Substitutions in a nanobody against a Lysobacter DUF4440 protein

The target is a DUF4440 domain-containing protein from Lysobacter.

Target sequence: MDTVALQAHLLELEQRLLQPATRASVAALDGLVADDFVEIASSGRAFGKDEVLTRLPREAGLFQYRIEDFSLRLLGAGLALATYRATIVDADAARPARHSLRSSLWRHEDAGWRMVFHQGTPIAADRD

Starting nanobody, numbered sequentially along the chain: EVQLQASGGGLVQAGGSLRLSCAASGRTSSIKITAWFRQAPGKEREFVTAIVLLSGRTSYTDSVKGRFTISRDNAKNTVYLEMNSLKPEDTAVYYCATSRAIWVNLPLPDSYLDYWGQGTQVTVSS

All structures and changes in binding described here are computed predictions, and none has been confirmed by measurement.

Q: The starting nanobody is our first parent sequence. Its Ile33 in CDR1 and Pro109 in CDR3 make no steady contact with the target. Would a mutant carrying p.Ile33Glu and p.Pro109Ala be expected to bind less well?

A: No; better binding is predicted, and this mutant becomes the parent sequence. Neither new residue settles against the target. Elsewhere, binder Leu54 gains contact with target Ala8, and binder Asn105 with target Pro20, while binder Ile102 and Val104 give up some contacts. The effect may be indirect, through loop shape, and neither substitution can be credited alone.

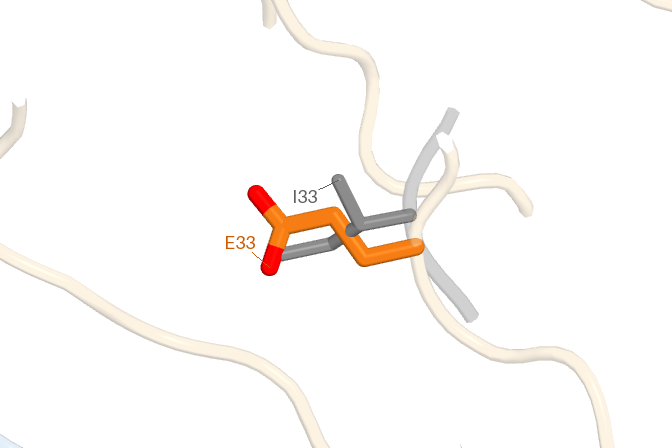
Close-up of p.Ile33Glu, with the old side chain gray and the new one orange; target residues, blue in close-ups, are too distant to appear here. The close-ups each come from a single predicted structure, whose polar contacts are dashed; some don't hold up in repeat predictions, and the text doesn't count them.

Q: Binder Asp110, in CDR3, also lacks a steady target contact. True or false: p.Asp110Glu is predicted to make the nanobody a weaker binder.

A: False; predicted binding barely shifts, and the parent sequence stays. Glu110 keeps the negative charge and likewise makes no lasting contact, although binder Val104 regains its packing against target Tyr65.

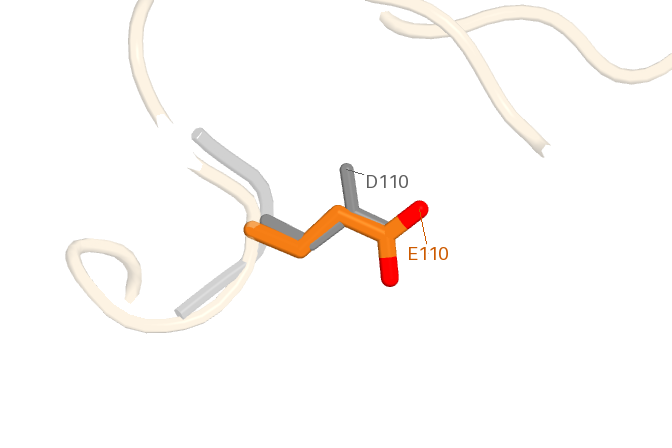
Close-up of p.Asp110Glu, with no target residue near enough to draw.

Q: Binder Asn105, in CDR3, rests against target Pro20, Phe63 and Tyr65 and hydrogen-bonds to the Phe63 backbone. Predict the consequence of p.Asn105Asp for target engagement.

A: Much weaker engagement is expected, so the mutant is set aside. No reliable bound arrangement emerges to inspect. Aspartate is close to asparagine in size, which suggests that the trouble is a negative charge among largely nonpolar neighbors.

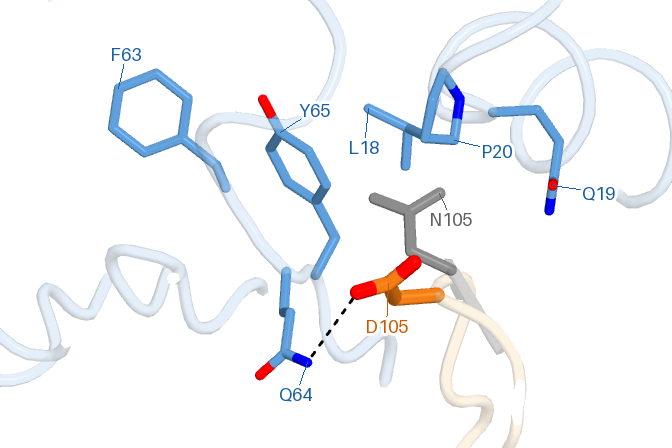
Close-up of p.Asn105Asp with target residues including Pro20, Phe63 and Tyr65.

Q: Take the same Asn105, beside target Pro20, Phe63 and Tyr65. Is the p.Asn105Trp mutant predicted to bind more weakly than the parent sequence, or more strongly?

A: Far more weakly, by the prediction, and Asn105 stays. Tryptophan touches target Pro20, Leu62 and Phe63 and hydrogen-bonds to the Leu18 backbone, while its own backbone bonds to Gln64. These contacts do not explain the loss; perhaps the rigid double ring is too bulky to fit comfortably.

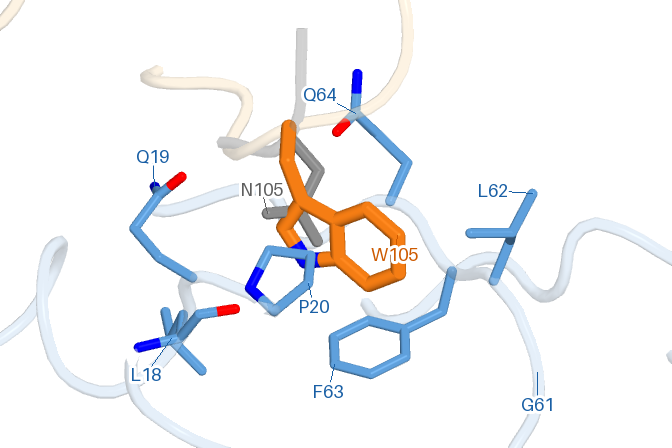
Close-up of p.Asn105Trp with target residues including Leu18, Pro20, Leu62, Phe63 and Gln64.

Q: Binder Tyr112, in CDR3, lies against target Gln64. True or false: p.Tyr112Phe would cost the nanobody some predicted binding.

A: True; binding is predicted to drop, so tyrosine is kept. Phenylalanine still meets Gln64, and binder Asn105 adds a hydrogen bond to the target Leu18 backbone. The substitution removes only a hydroxyl, which may suit the polar glutamine better than a bare ring does.

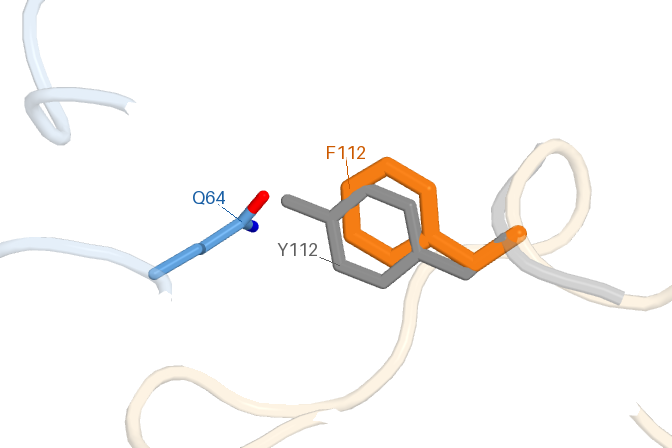
Close-up of p.Tyr112Phe with target Gln64.

Q: Binder Ala101, in CDR3, sits against Arg66 and Glu68 on a target strand. Would the p.Ala101Ile mutant be expected to bind less well than the parent sequence?

A: Yes, much weaker binding is predicted, and the parent sequence stands. The complex cannot be modelled with confidence. A bulky, branched side chain plausibly crowds the strand where a methyl group fits.

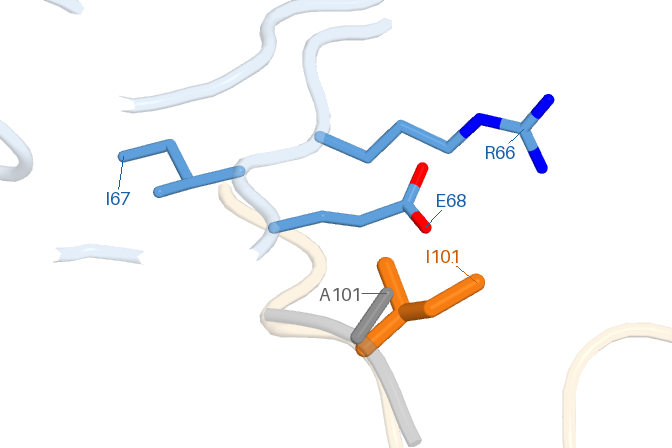
Close-up of p.Ala101Ile with target Arg66, Ile67 and Glu68.

Q: Binder Ser55, in CDR2, touches Leu11 and Glu12 on a target helix and hydrogen-bonds to Gln15. True or false: p.Ser55Tyr is expected to make the nanobody a weaker binder.

A: True, it is predicted to become far weaker, and serine stays. Tyrosine still reaches Leu11 and Glu12, but the Gln15 bond disappears and binder Leu54 loses touch with target Leu11. The large ring probably both misplaces the hydroxyl and displaces its neighbor.

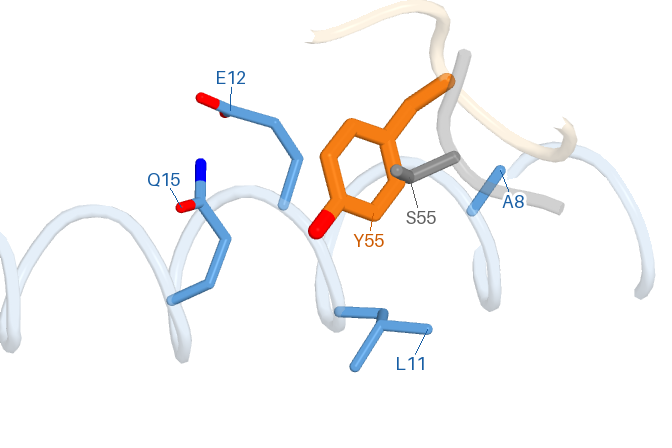
Close-up of p.Ser55Tyr with target Ala8, Leu11, Glu12 and Gln15.

Q: Binder Leu54, in CDR2, covers Gln7, Ala8 and Leu11 of that target helix. Predict the consequence of p.Leu54Asn for engagement.

A: Far weaker engagement is predicted; the substitution is dropped. The mutant has no dependable placement on the target. Ala8 and Leu11 offer a greasy surface, and a polar amide presumably covers it less favorably than leucine does.

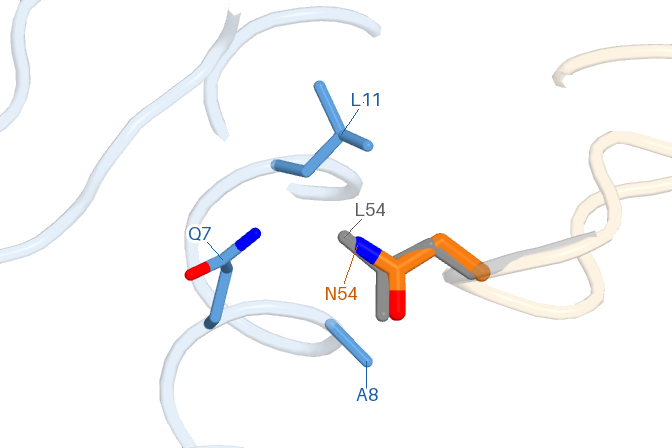
Close-up of p.Leu54Asn with target Gln7, Ala8 and Leu11.

Q: Binder Leu54 covers target Gln7, Ala8 and Leu11, while Leu106 in CDR3 only grazes target Gln64. Would a mutant with p.Leu54Gln and p.Leu106Ile be expected to bind more weakly than the parent sequence, or more strongly?

A: Much more weakly, as computed, and neither substitution is kept. Gln54 touches the same helix residues, Ile106 packs against Gln64, and binder Asn105 shifts its hydrogen bond from the target backbone at Phe63 to Leu18. A penalty for polarity at 54 would agree with the asparagine mutant, but the two substitutions cannot be separated.

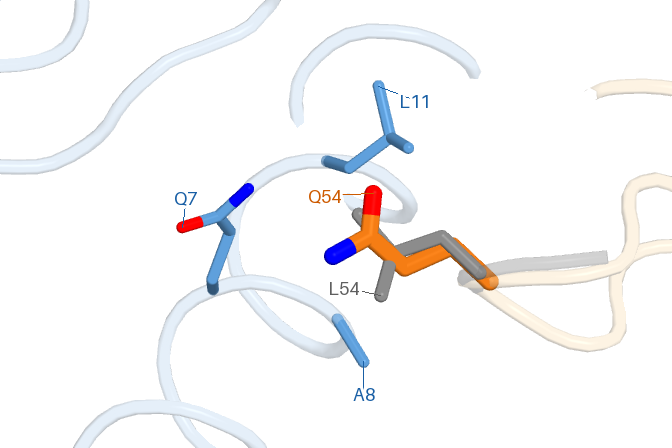
Close-up of p.Leu54Gln with target Gln7, Ala8 and Leu11.

Q: Binder Arg57, in CDR2, forms a salt bridge with target Glu12, leans on Gln15 and Gln19, and lies near the like-charged Arg16. True or false: p.Arg57Trp would cost the nanobody some predicted binding.

A: False; it gains greatly in predicted binding, and this mutant becomes the parent sequence. Tryptophan spreads across target Glu12, Gln15, Arg16 and Gln19, and binder Asn105 adds a hydrogen bond to the target Leu18 backbone. Broad packing and relief from repulsion by Arg16 seem to outweigh the lost salt bridge.

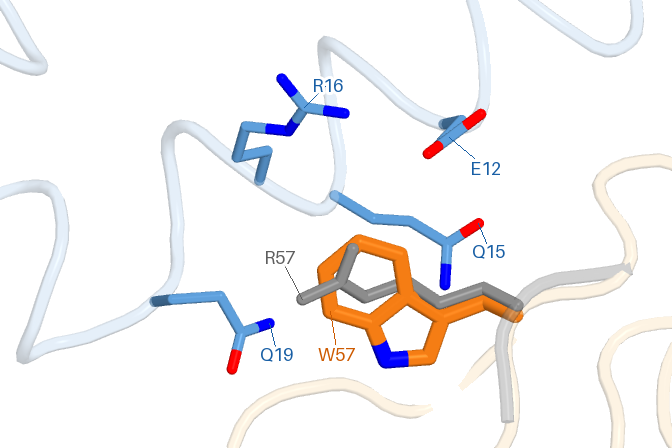
Close-up of p.Arg57Trp with target Glu12, Gln15, Arg16 and Gln19.

Q: Binder Ala101 still contacts target Arg66 and Glu68. Would the p.Ala101Thr mutant be expected to bind less well than the parent sequence?

A: Yes, weaker binding is predicted, so alanine remains. Threonine meets the same residues and adds no hydrogen bond. Its penalty is milder than that of the larger isoleucine in the earlier parent sequence, consistent with limited room here.

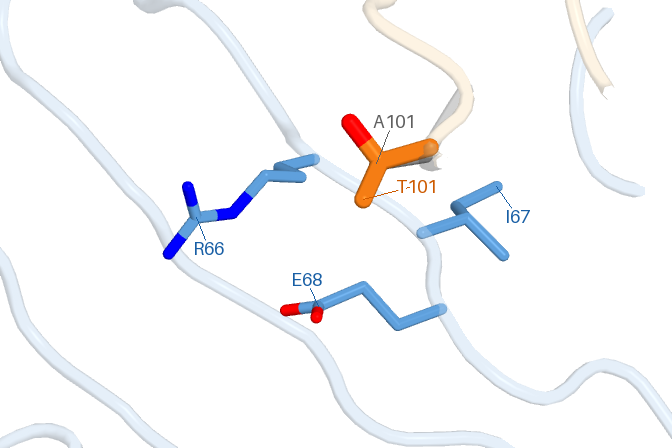
Close-up of p.Ala101Thr with target Arg66, Ile67 and Glu68.

Q: Binder Ile102, in CDR3, touches target Leu11 and pairs with target Ile67 through a backbone hydrogen bond. True or false: p.Ile102Leu is predicted to make the nanobody a weaker binder.

A: True, it becomes much weaker in the prediction, and isoleucine stays. Leucine preserves the backbone bond and touches Leu11, Gln15 and Ile67, so lost contacts are no explanation. Isoleucine branches at the beta carbon, which favors an extended backbone and may suit pairing with the target strand.

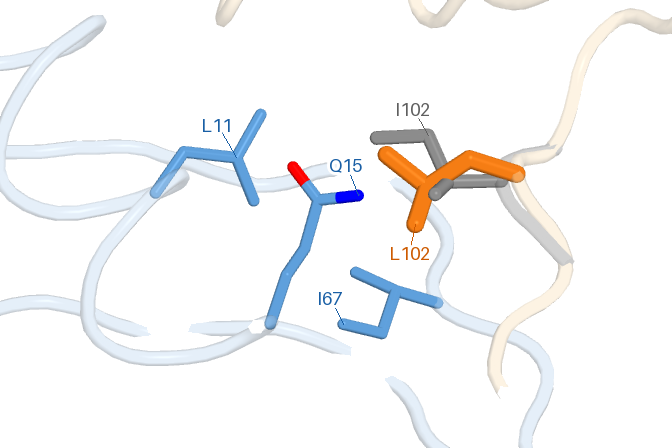
Close-up of p.Ile102Leu with target Leu11, Gln15 and Ile67.

Q: In the current parent sequence, binder Asn105 hydrogen-bonds to the target backbone at Leu18 and Phe63. Predict the consequence of p.Asn105Leu for engagement.

A: Stronger engagement is expected, and the mutant becomes the parent sequence. Leucine gives up those bonds but nestles against target Gln19, Leu62 and Gln64, with its backbone bonding to Gln64. Binder Val104 gains packing on target Gln15 and backbone hydrogen bonds to Gln19 and Gln64, while binder Tyr112 loses a hydrogen bond to Gln64. A medium-sized nonpolar side chain may seat the loop well without aspartate's charge or tryptophan's bulk.

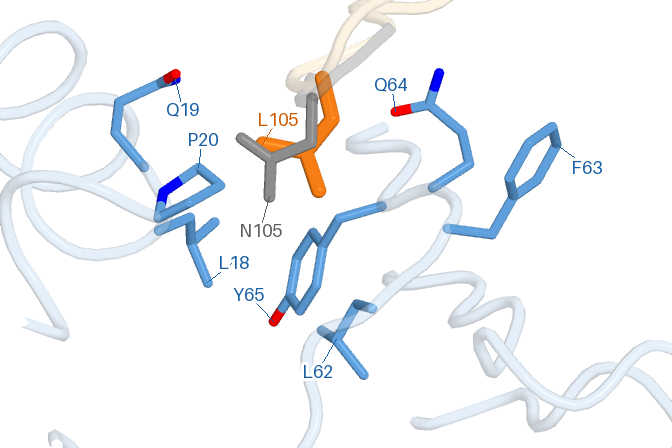
Close-up of p.Asn105Leu with target residues including Leu18, Gln19, Leu62, Phe63 and Gln64.

Q: With Leu105 in place, binder Ile102 packs against target Leu11 and Ile67 and keeps its backbone bond to Ile67. Is the p.Ile102Leu mutant now predicted to bind more weakly than the parent sequence, or more strongly?

A: Far more weakly, by the prediction, so it is again set aside. This time no trustworthy complex is obtained. A loss in both backgrounds suggests that side-chain shape matters here, since the isomers are similarly hydrophobic.

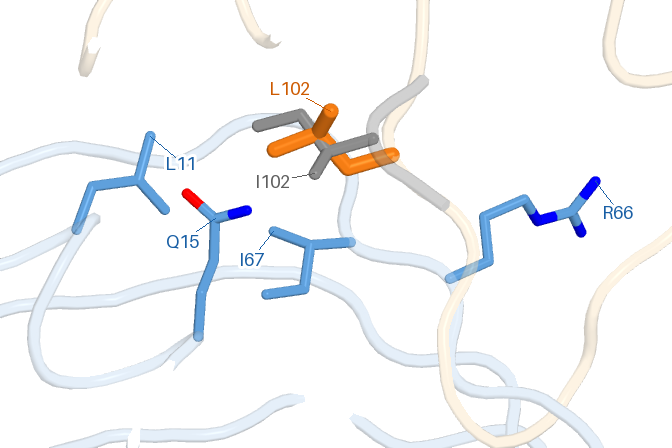
Close-up of p.Ile102Leu laid onto the parent sequence's pose, with target Leu11, Gln15, Arg66 and Ile67.

Q: Consider that same Ile102, against target Leu11 and Ile67. True or false: p.Ile102Val would cost the nanobody some predicted binding.

A: False; predicted binding is retained at about the same level, and the parent sequence is unchanged. Valine loses the packing against both residues but keeps the backbone bond to Ile67. It shares isoleucine's beta branch, supporting the inference that branching matters more than reach.

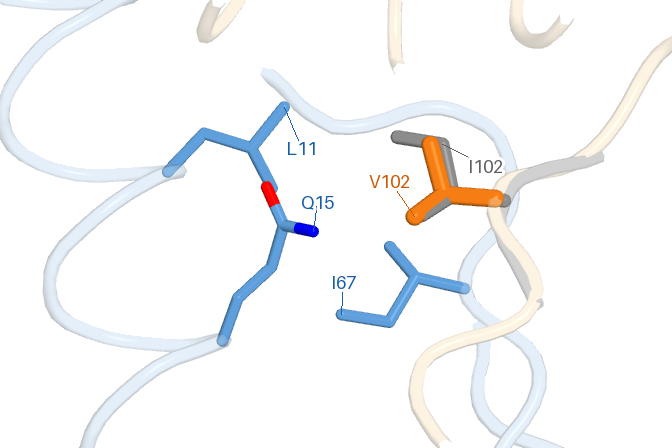
Close-up of p.Ile102Val with target Leu11, Gln15 and Ile67.

The best design overall carries p.Ile33Glu, p.Arg57Trp, p.Asn105Leu and p.Pro109Ala. Its interface is modelled with confidence, and it is predicted to bind far better than the starting nanobody.

Final sequence: EVQLQASGGGLVQAGGSLRLSCAASGRTSSIKETAWFRQAPGKEREFVTAIVLLSGWTSYTDSVKGRFTISRDNAKNTVYLEMNSLKPEDTAVYYCATSRAIWVLLPLADSYLDYWGQGTQVTVSS

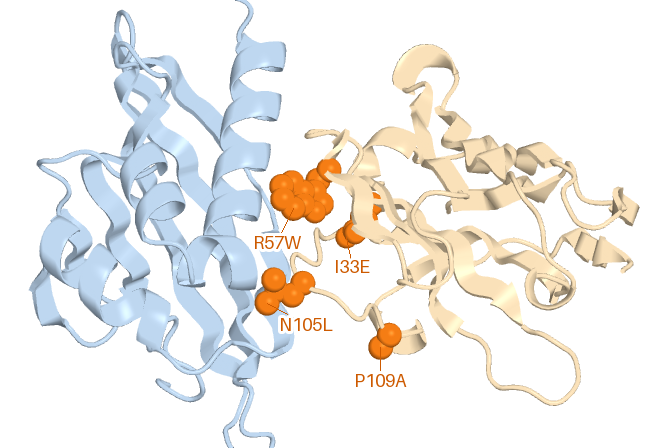
The whole final complex, with the target pale blue, the binder pale orange and the side chains that differ from the start as orange spheres.

What does this target want from a binder? Along its helix, the predictions favor nonpolar leucine at binder position 54, a small hydrogen-bonding serine at 55, and a broad, uncharged tryptophan at 57. Along its strand, they favor a small alanine at binder position 101, beta-branched isoleucine or valine at 102, leucine at 105 and tyrosine at 112. Binder Trp103, against target Gln64 and Arg66, and Val104, backbone-paired with target Tyr65, also carry the modelled interface, though neither is varied here. Glu33 and Ala109 are favored as a pair, without steady target contact.

The predictions disfavor a polar amide at 54, added bulk at 55 or 101, arginine at 57 beside target Arg16, leucine at 102, aspartate or tryptophan at 105, and removal of the hydroxyl at 112.